Antibody Fv variants against La-related protein 1C

The target is the HTH La-type RNA-binding domain of La-related protein 1C from Arabidopsis thaliana.

Target sequence (residues cited without a prefix): HYQDPPLHMKLHKQIQYYFSDENLITDIYLRGFMNNEGFVPLRVVAGFKKVAELTDNIQQIVEALQNSPHVEVQGDFIRKRDNWQNWVLR

Starting Fv (heavy chain H: and light chain L:, each numbered sequentially): VH: EVQLVQSGAEVKKPGSSVKVSCKASGGTLNRYWISWVRQAPGQGLEWMGVIFPTKGYTNYAQKFQGRVTITADESTSTAYMELSSLRSEDTAVYYCARGDLDYGGGALDYWGQGTLVTVSS VL: NFMLTQPHSVSESPGKTVTISCTRSSGSIRYGFVQWYQQRPGSAPTTVIYEDSNRLSGVPDRFSGSIDSSSNSASLTISGLKTEDEADYYCQSHDYDKYLLVFGGGTKLTVL

This is the structural model for those sequences.
């Protein structure tokens, strides 16, 4: 009898996937929102359908990613922790 | 300071096409979301579509799907909007507008001066 | 798709405060940033507020933007009204899932 994961785990998994190498290789759309330091506004990620279906509360997203080894949240922005420079569009 | 300069006013016959240009000076369009917005006389702002020139990603409002084509030339920092099968109700001022990557690309913080397109028999 | 609904017109006396509402028809107002634009007759729109509540450089601090999740709306508030504030005001938001912009229908502000 499998139970659904809690909200914070769903958010953690989904948002880390967006910033994975696997996704970023083809996701020009997300990369189009990266500034020169690789940061994307959290509100943009929150507006993606799979995230918006889970929550409209940015603080829940921040909390779900607080200890992520793959993404970092600074203020209202998020980026991939390692090699983010490779993904900024020039 | 970035300025968006659009091509001049045009008078067109029904059934023809128009292509409006939007050139950035003092900056570039290449890493920005560029929207086209029109306004018929006495009416509100109507979003037509967007381009991200670096990769040529486009999305169009459903109302204009099949009639609008938005393109860009990275080498000249110029975006273009072409609207085909013109009707009298397409008479409007057409604006290009640029977002800002530092603010998520959502706000249209630079607007062209507008291009009046008049469609008359 | 969603719609943004604004009152067609609002009016108020100089020196007073006016609030222009912008209500989202489906999905949370928080799913996309809300911008506000001012347009004077014969001119291109100019940005007043971006990302819900931030003023663009050069915009007087008597202009402010806010979000109310309980009514699913955004508001533009103009205090200390001046006759130069007479203009059309548009709210605008996004569907970031596939870059789609939506404008409100616009509000004509009259300063009497």
């Amino acid at each position: 009898h499998y139970q659904d994961p809690p909200l914070h785990m769903k958010l953690h998994k989904q948002i880390q996937y967006y910033f994975s190498d696997e996704n970023l290789i083809t996701d020009i759309y997300l990369r189009g929102f990266m500034n020169n330091e690789g940061f994307v506004p959290l509100r943009v990620v929150a507006g993606f359908k799979k995230v918006a279906e889970l929550t409209d509360n940015i603080q829940q997203i921040v909390e779900a990613l607080q200890n992520s080894p793959h993404v970092e949240v600074q203020g209202d922005f998020i980026r991939k922790r390692d090699n983010w420079q490779n993904w900024v569009l020039r | 300071e970035v300025q968006l300069v659009q091509s001049g006013a045009e008078v067109k016959k029904p059934g023809s096409s128009v292509k409006v240009s939007c050139k950035a000076s003092g900056g570039t369009l290449n890493r920005y979301w560029i929207s086209w917005v029109r306004q018929a006389p006495g009416q509100g702002l109507e979003w037509m579509g967007v381009i991200f020139p670096t990769k040529g990603y486009t999305n169009y409002a459903q109302k204009f799907q099949g009639r609008v084509t938005i393109t860009a030339d990275e080498s000249t920092s110029t975006a273009y909007m072409e609207l085909s099968s013109l009707r009298s109700e397409d008479t409007a001022v057409y604006y290009c507008a640029r977002g800002d990557l530092d603010y998520g690309g959502g706000a249209l913080d630079y607007w062209g001066q507008g291009t009046l397109v008049t469609v008359s028999s | 798709n969603f719609m943004l609904t604004q009152p067609h017109s609002v009016s108020e006396s100089p020196g007073k405060t006016v609030t222009i509402s912008c209500t989202r028809s489906s999905g949370s107002i928080r799913y996309g940033f809300v911008q506000w634009y001012q347009q004077r007759p014969g001119s291109a729109p100019t940005t007043v507020i971006y990302e819900d509540s931030n003023r663009l450089s050069g915009v007087p601090d008597r202009f402010s933007g806010s979000i109310d999740s309980s009514s699913n709306s955004a508001s533009l508030t103009i205090s200390g009204l001046k006759t130069e504030d007479e203009a059309d005001y548009y709210c605008q938001s996004h569907d970031y899932d596939k870059y789609l912009l939506v404008f409100g229908g616009g509000t004509k502000l009259t300063v009497l």

Every structure and outcome here is computed, and none is measured in an assay.

Round 1. How does H:R31Q + H:W33Y rate in prediction: better binder, worse binder, or equivalent? Result: a far worse predicted binder. In the starting CDR-H1, H:Arg31 rests against Leu89 and Arg90, while H:Trp33 covers Tyr29, Gly32 and Phe33 and hydrogen-bonds to the Gly32 backbone. The variant cannot be placed reliably on the target. Losing the broad indole ring may matter, but the two replacements are not separated.

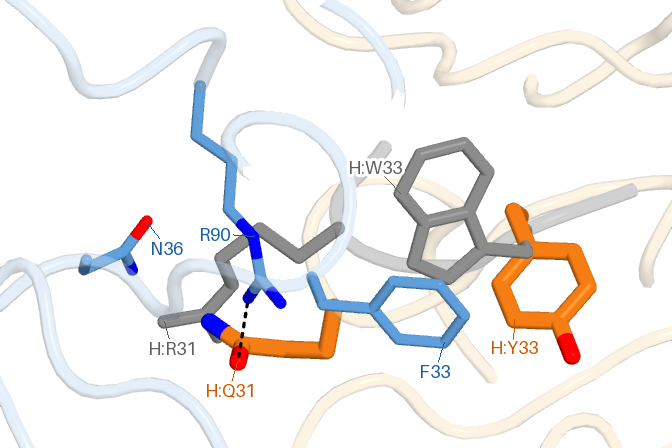
H:R31Q + H:W33Y near Phe33, Asn36 and Arg90, with the old binder laid onto the new pose, old side chains gray, new ones orange and target residues blue. Each close-up shows one of several predicted models, with close polar atoms joined by dashes; the discussion ignores those that don't recur across predictions.

Round 2. Is H:G104P a predicted improvement over the running best, still the starting design? Result: no, a step backward. H:Gly104 in CDR-H3 only grazes Pro41 and Val44, and with proline the pose becomes uncertain. Proline restricts the backbone, which may not suit the loop in these surroundings.

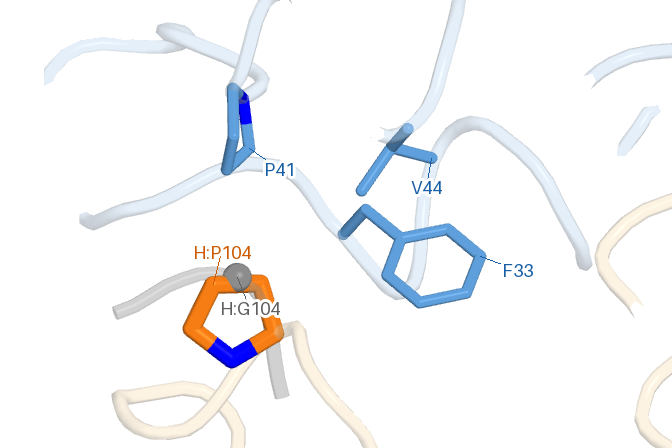
H:G104P beside target Phe33, Pro41 and Val44.

Round 3. Which way, if any, does H:D102E move computed binding? Result: no appreciable change. H:Asp102 in CDR-H3 brushes Asn35, and the longer glutamate finds no lasting partner. Elsewhere, H:Asn30 gains contact with Arg90 and H:Thr54 with Leu89, while L:Tyr31 leaves Ala52. Either acid seems acceptable, and aspartate stays.

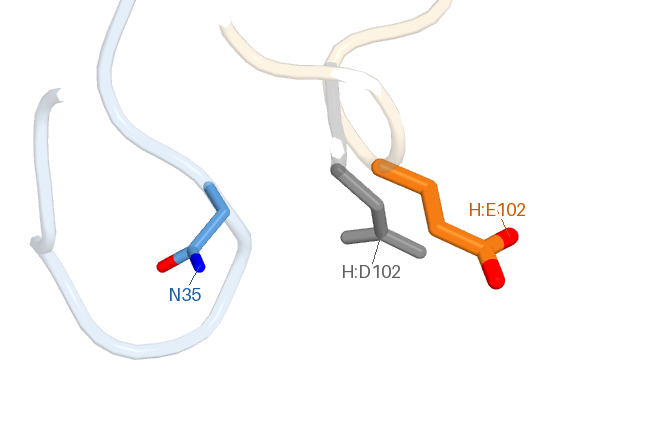
H:D102E beside target Asn35.

Round 4. Is L:Y96I expected to retain less affinity than the running best? Result: no, about the same. L:Tyr96 in CDR-L3 lies against Phe33, Val44, Gly47 and Phe48, and its backbone hydrogen-bonds to Tyr29. Isoleucine keeps only Gly47 and Phe48, and the pose shifts, with H:Trp33 trading Gly32 for Ile28. Hydrophobic character and new packing may compensate, but the replacement is not kept.

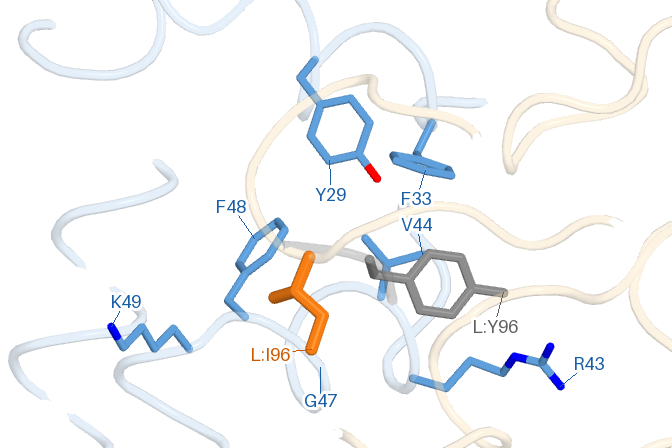
L:Y96I among target Tyr29, Phe33, Val44, Gly47 and Phe48.

Round 5. Does H:D102Y impair modelled binding? Result: yes, severely. The light touch of H:Asp102 on Asn35 gives way to a complex too uncertain to interpret. Since glutamate is tolerated, the lost charge or the added aromatic bulk is a plausible cause.

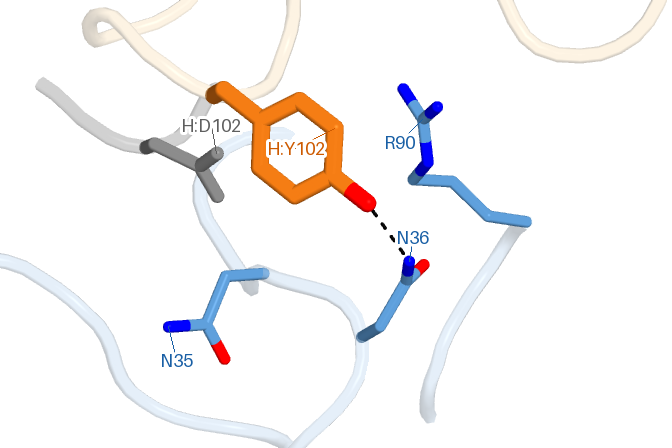
H:D102Y near target Asn35, Asn36 and Arg90.

Round 6. Could you say whether L:Y99V is favourable for predicted binding? Result: no, strongly unfavourable. L:Tyr99 in CDR-L3 sits against Tyr29 and Phe33, with a backbone hydrogen bond to Tyr29. Valine yields no dependable pose, perhaps because a short, branched side chain cannot reach this aromatic surface.

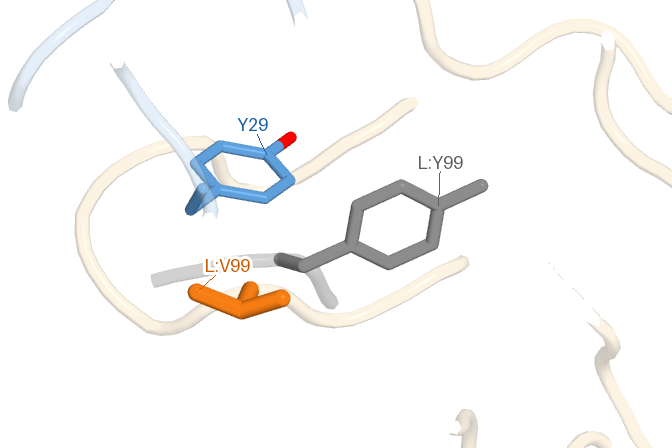
L:Y99V near target Tyr29, with the old binder laid onto the new pose.

Round 7. Is H:G104P + L:Y99K predicted to be a better, worse or equivalent binder? Result: better, and it becomes the running best. H:Pro104 settles against Phe33 and Pro41, where glycine offered little contact. L:Lys99 keeps the packing on Tyr29, probably through its long hydrocarbon stem, but loses Phe33 and the hydrogen bond. CDR-H2 gains contacts with Ile28 and Leu89, while L:Tyr96 and L:Asp97 lose hydrogen bonds. Proline alone hurts and lysine alone is untested, so the credit belongs to the pair.

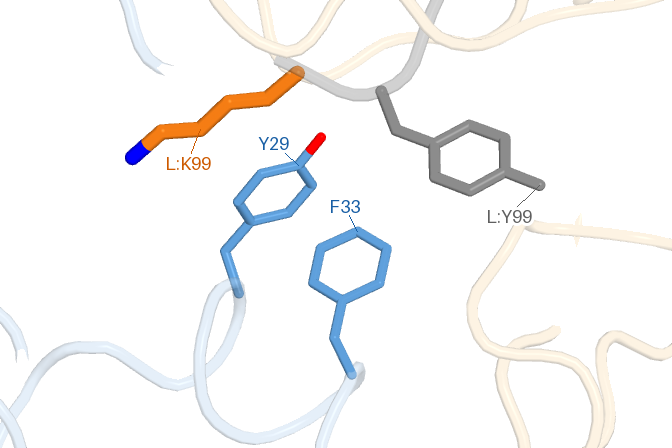
L:Y99K beside target Tyr29 and Phe33.

Round 8. Does L:Y31W improve on the running best in predicted binding? Result: no, it is on par. L:Tyr31 in CDR-L1 now contacts Ala46, Gly47, Asp56 and Ile58 and hydrogen-bonds to the Asp56 backbone. Tryptophan instead meets Ala52 and makes its own hydrogen bond to Asp56. One aromatic donor apparently substitutes for another, and tyrosine stays.

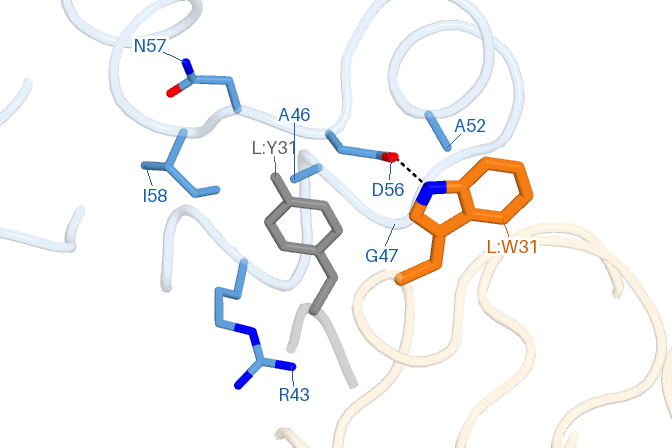
L:Y31W among target Ala46, Gly47, Ala52, Asp56 and Ile58.

Round 9. In which direction, if any, does H:W33S take modelled binding? Result: sharply downward. H:Trp33 spans Ile28, Tyr29 and Gly32, whereas serine holds no stable contact. Gly32 has no side chain, so it probably leaves a flat patch of helix that suits a large ring. CDR-L1 also loses hydrogen bonds to Asp56, and new contacts between H:Asn30 and Arg90 do not compensate.

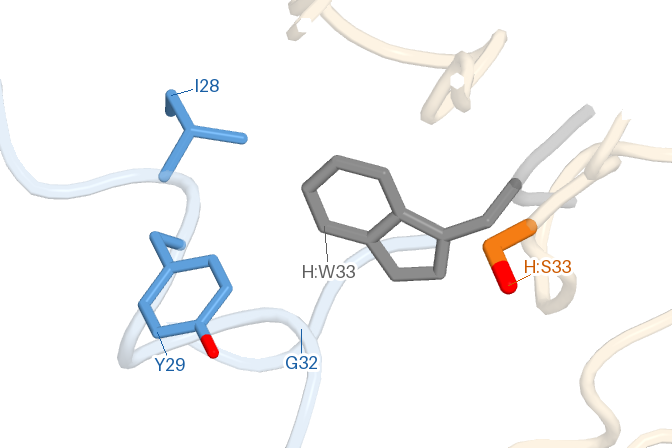
H:W33S facing target Ile28, Tyr29 and Gly32.

Round 10. Does H:P104I + L:Y96K retain less predicted affinity than the running best? Result: yes, far less. Beforehand, H:Pro104 touches Phe33 and Pro41, and L:Tyr96 nestles among Tyr29, Phe33, Val44, Gly47 and Phe48. Afterward no trustworthy arrangement emerges, and this round alone cannot divide the blame.

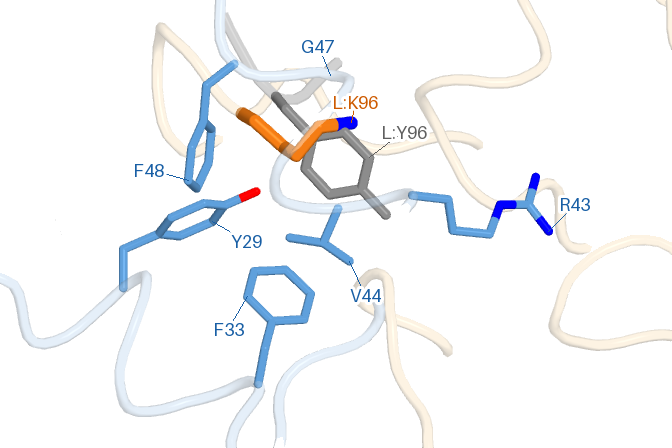
L:Y96K, one replacement of the pair, near target Tyr29, Phe33, Val44 and Phe48.

Round 11. Does L:Y96K by itself impair computed binding? Result: yes, greatly. Even with H:Pro104 retained, the pose is unresolved. The patch around L:Tyr96 is largely nonpolar, and burying a charge there is probably costly. Lysine thus suffices for a large loss, while the effect of H:P104I remains unknown.

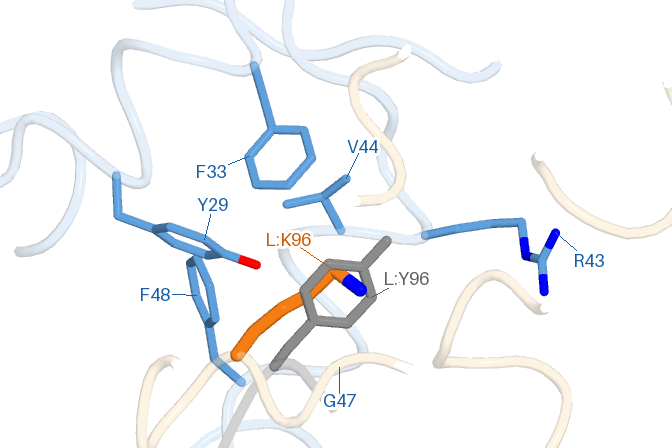
L:Y96K alone, near target Tyr29, Phe33, Val44 and Phe48.

Round 12. Would you call H:R31N favourable for predicted binding? Result: yes, favourable, and it is carried forward. H:Arg31 hydrogen-bonds to the Leu89 backbone and leans on Arg90. Asparagine only skims both, but the backbone of H:Leu101 gains a hydrogen bond to Arg90. Removing a long, positive neighbour may let the target's terminal arginine settle against CDR-H3.

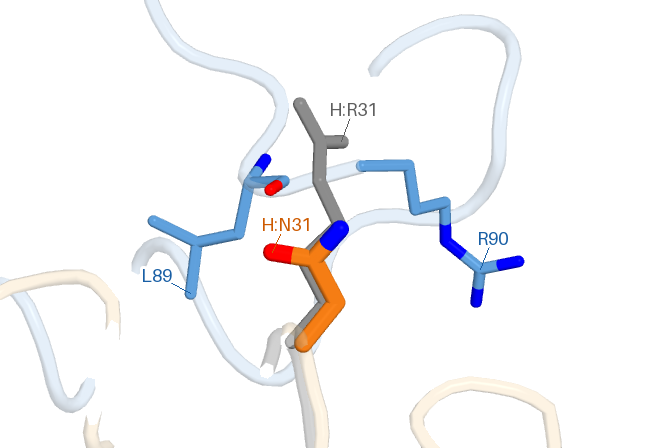
H:R31N beside target Leu89 and Arg90.

Round 13. Does L:L100A make a better, worse or equivalent predicted binder? Result: a better one, and the new running best. Neither leucine nor alanine at this CDR-L3 position touches the target consistently, so the contacts do not explain the gain.

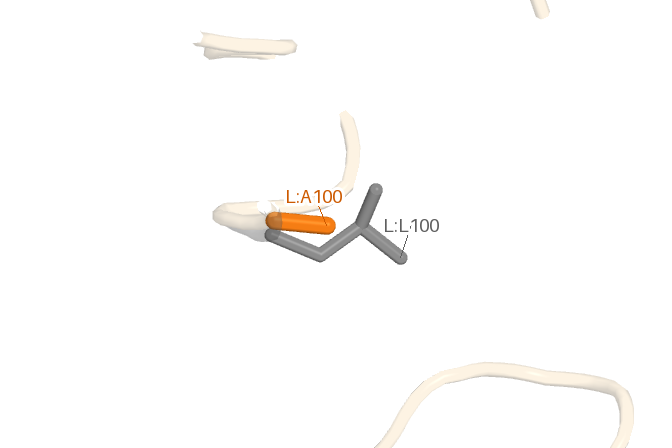
L:L100A, with no target residue close enough to be drawn.

Round 14. Is L:Y96W expected to bind better than the running best? Result: no, it is a long step backward. Tryptophan meets the same Tyr29, Phe33, Val44, Gly47 and Phe48 as tyrosine. However, H:Leu101 loses Gly32 and Leu89, H:Trp33 exchanges Ile28 for Tyr29, and H:Asn31 engages Arg90. The larger ring may disturb how the heavy chain sits.

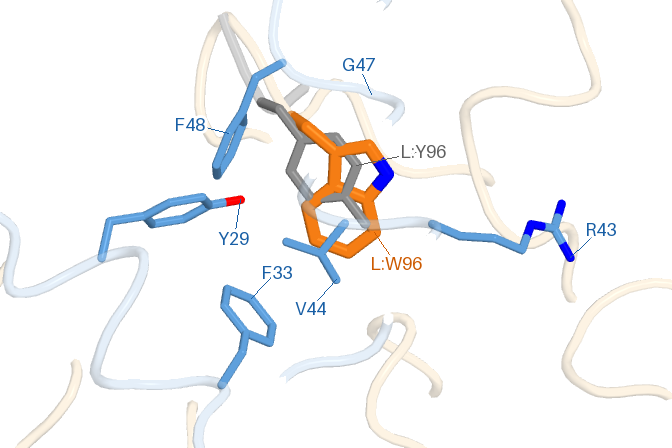
L:Y96W among target Tyr29, Phe33, Val44, Gly47 and Phe48.

Round 15. Does H:Y57F move computed binding up, down or neither? Result: downward. Both rings at this CDR-H2 position contact Ile28, but with phenylalanine H:Trp33 loses Ile28 and H:Leu101 loses Leu89. The hydroxyl may help position its neighbours, although it shows no hydrogen bond to the target.

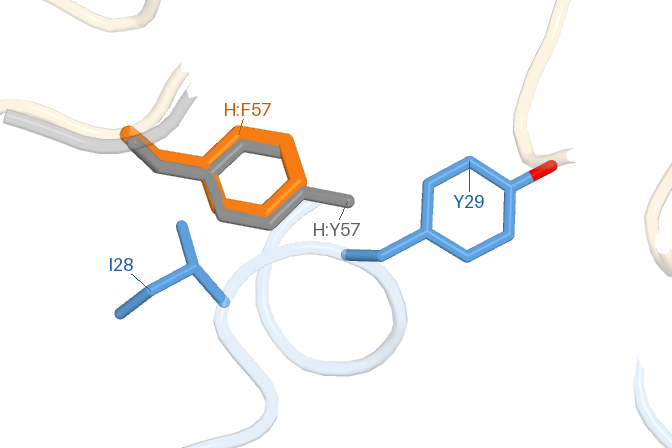
H:Y57F beside target Ile28 and Tyr29.

Round 16. Does H:K55F hold less modelled affinity than the running best? Result: no, about the same. H:Lys55 in CDR-H2 touches Ile28 and Leu89 and lies near the like charge of target Arg31. Phenylalanine keeps that packing without the charge, which suggests the repulsion costs little. Lysine stays.

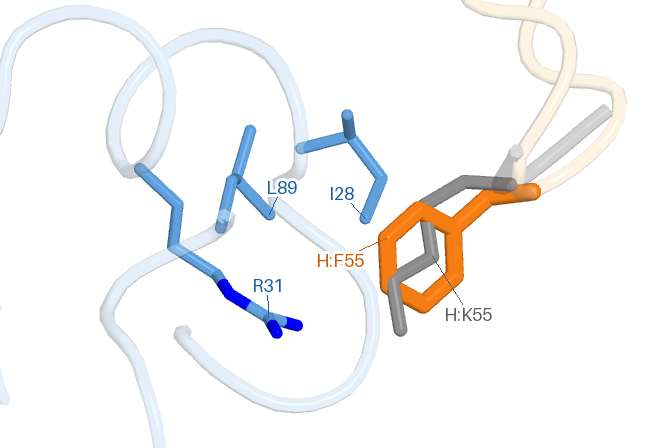
H:K55F near target Ile28, Arg31 and Leu89.

Round 17. Does H:L101S + L:F33D impair predicted binding? Result: yes, severely. H:Leu101 in CDR-H3 covers Gly32, Leu89 and Arg90, whereas serine keeps only Arg90, with hydrogen bonds to it. L:Phe33 in CDR-L1 lies over Pro41, Arg43 and Val44, whereas aspartate offers only a salt bridge to Arg43. H:Asp102 also loses its salt bridge to Arg90. The polar contacts seem not to repay the lost packing, though neither replacement is tested alone.

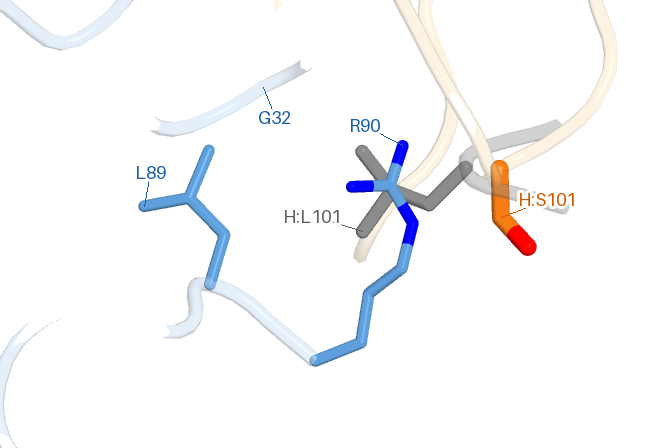
H:L101S near target Gly32, Leu89 and Arg90.

The overall best carries H:R31N + H:G104P + L:Y99K + L:L100A. It is predicted to bind far better than the start, with a confidently modelled interface.

Its sequence: VH: EVQLVQSGAEVKKPGSSVKVSCKASGGTLNNYWISWVRQAPGQGLEWMGVIFPTKGYTNYAQKFQGRVTITADESTSTAYMELSSLRSEDTAVYYCARGDLDYPGGALDYWGQGTLVTVSS VL: NFMLTQPHSVSESPGKTVTISCTRSSGSIRYGFVQWYQQRPGSAPTTVIYEDSNRLSGVPDRFSGSIDSSSNSASLTISGLKTEDEADYYCQSHDYDKKALVFGGGTKLTVL

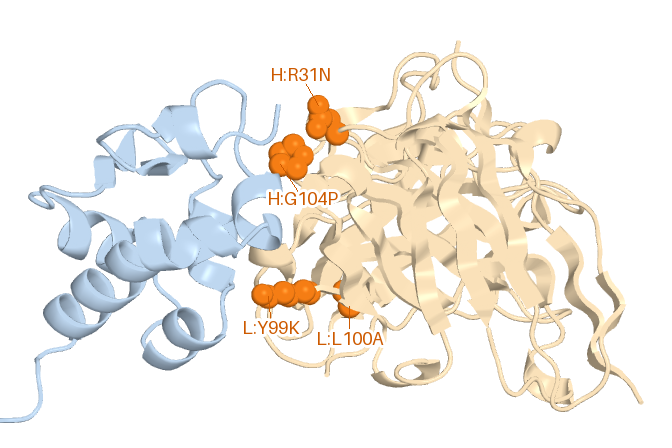
The whole final complex, with the target pale blue, the binder pale orange and side chains that differ from the start as orange spheres.

What does this target want from a binder? The predictions favour well-fitted nonpolar packing on its helices. H:Trp33 supplies a broad ring over Ile28 and Gly32, with tyrosine preferred to phenylalanine at H:57. L:Tyr96 fills the patch formed by Tyr29, Phe33, Val44, Gly47 and Phe48, where isoleucine is tolerated in the starting design. H:Pro104 and L:Lys99 are favoured as a pair, meeting Phe33 and Tyr29, and the hydrophobic H:Leu101 and L:Phe33 are likewise supported only jointly.

Around this core, the preferred model pairs acids with target arginines, H:Asp102 with Arg90 and L:Asp52 with Arg43, and places an aromatic hydrogen-bond donor at L:31 near Asp56. The predictions also favour the smaller asparagine at H:31 and alanine at L:100, and accept lysine or phenylalanine at H:55. They argue against shrinking H:Trp33 to serine, putting lysine or tryptophan at L:96, valine at L:99 or tyrosine at H:102, and trading broad packing for isolated polar contacts.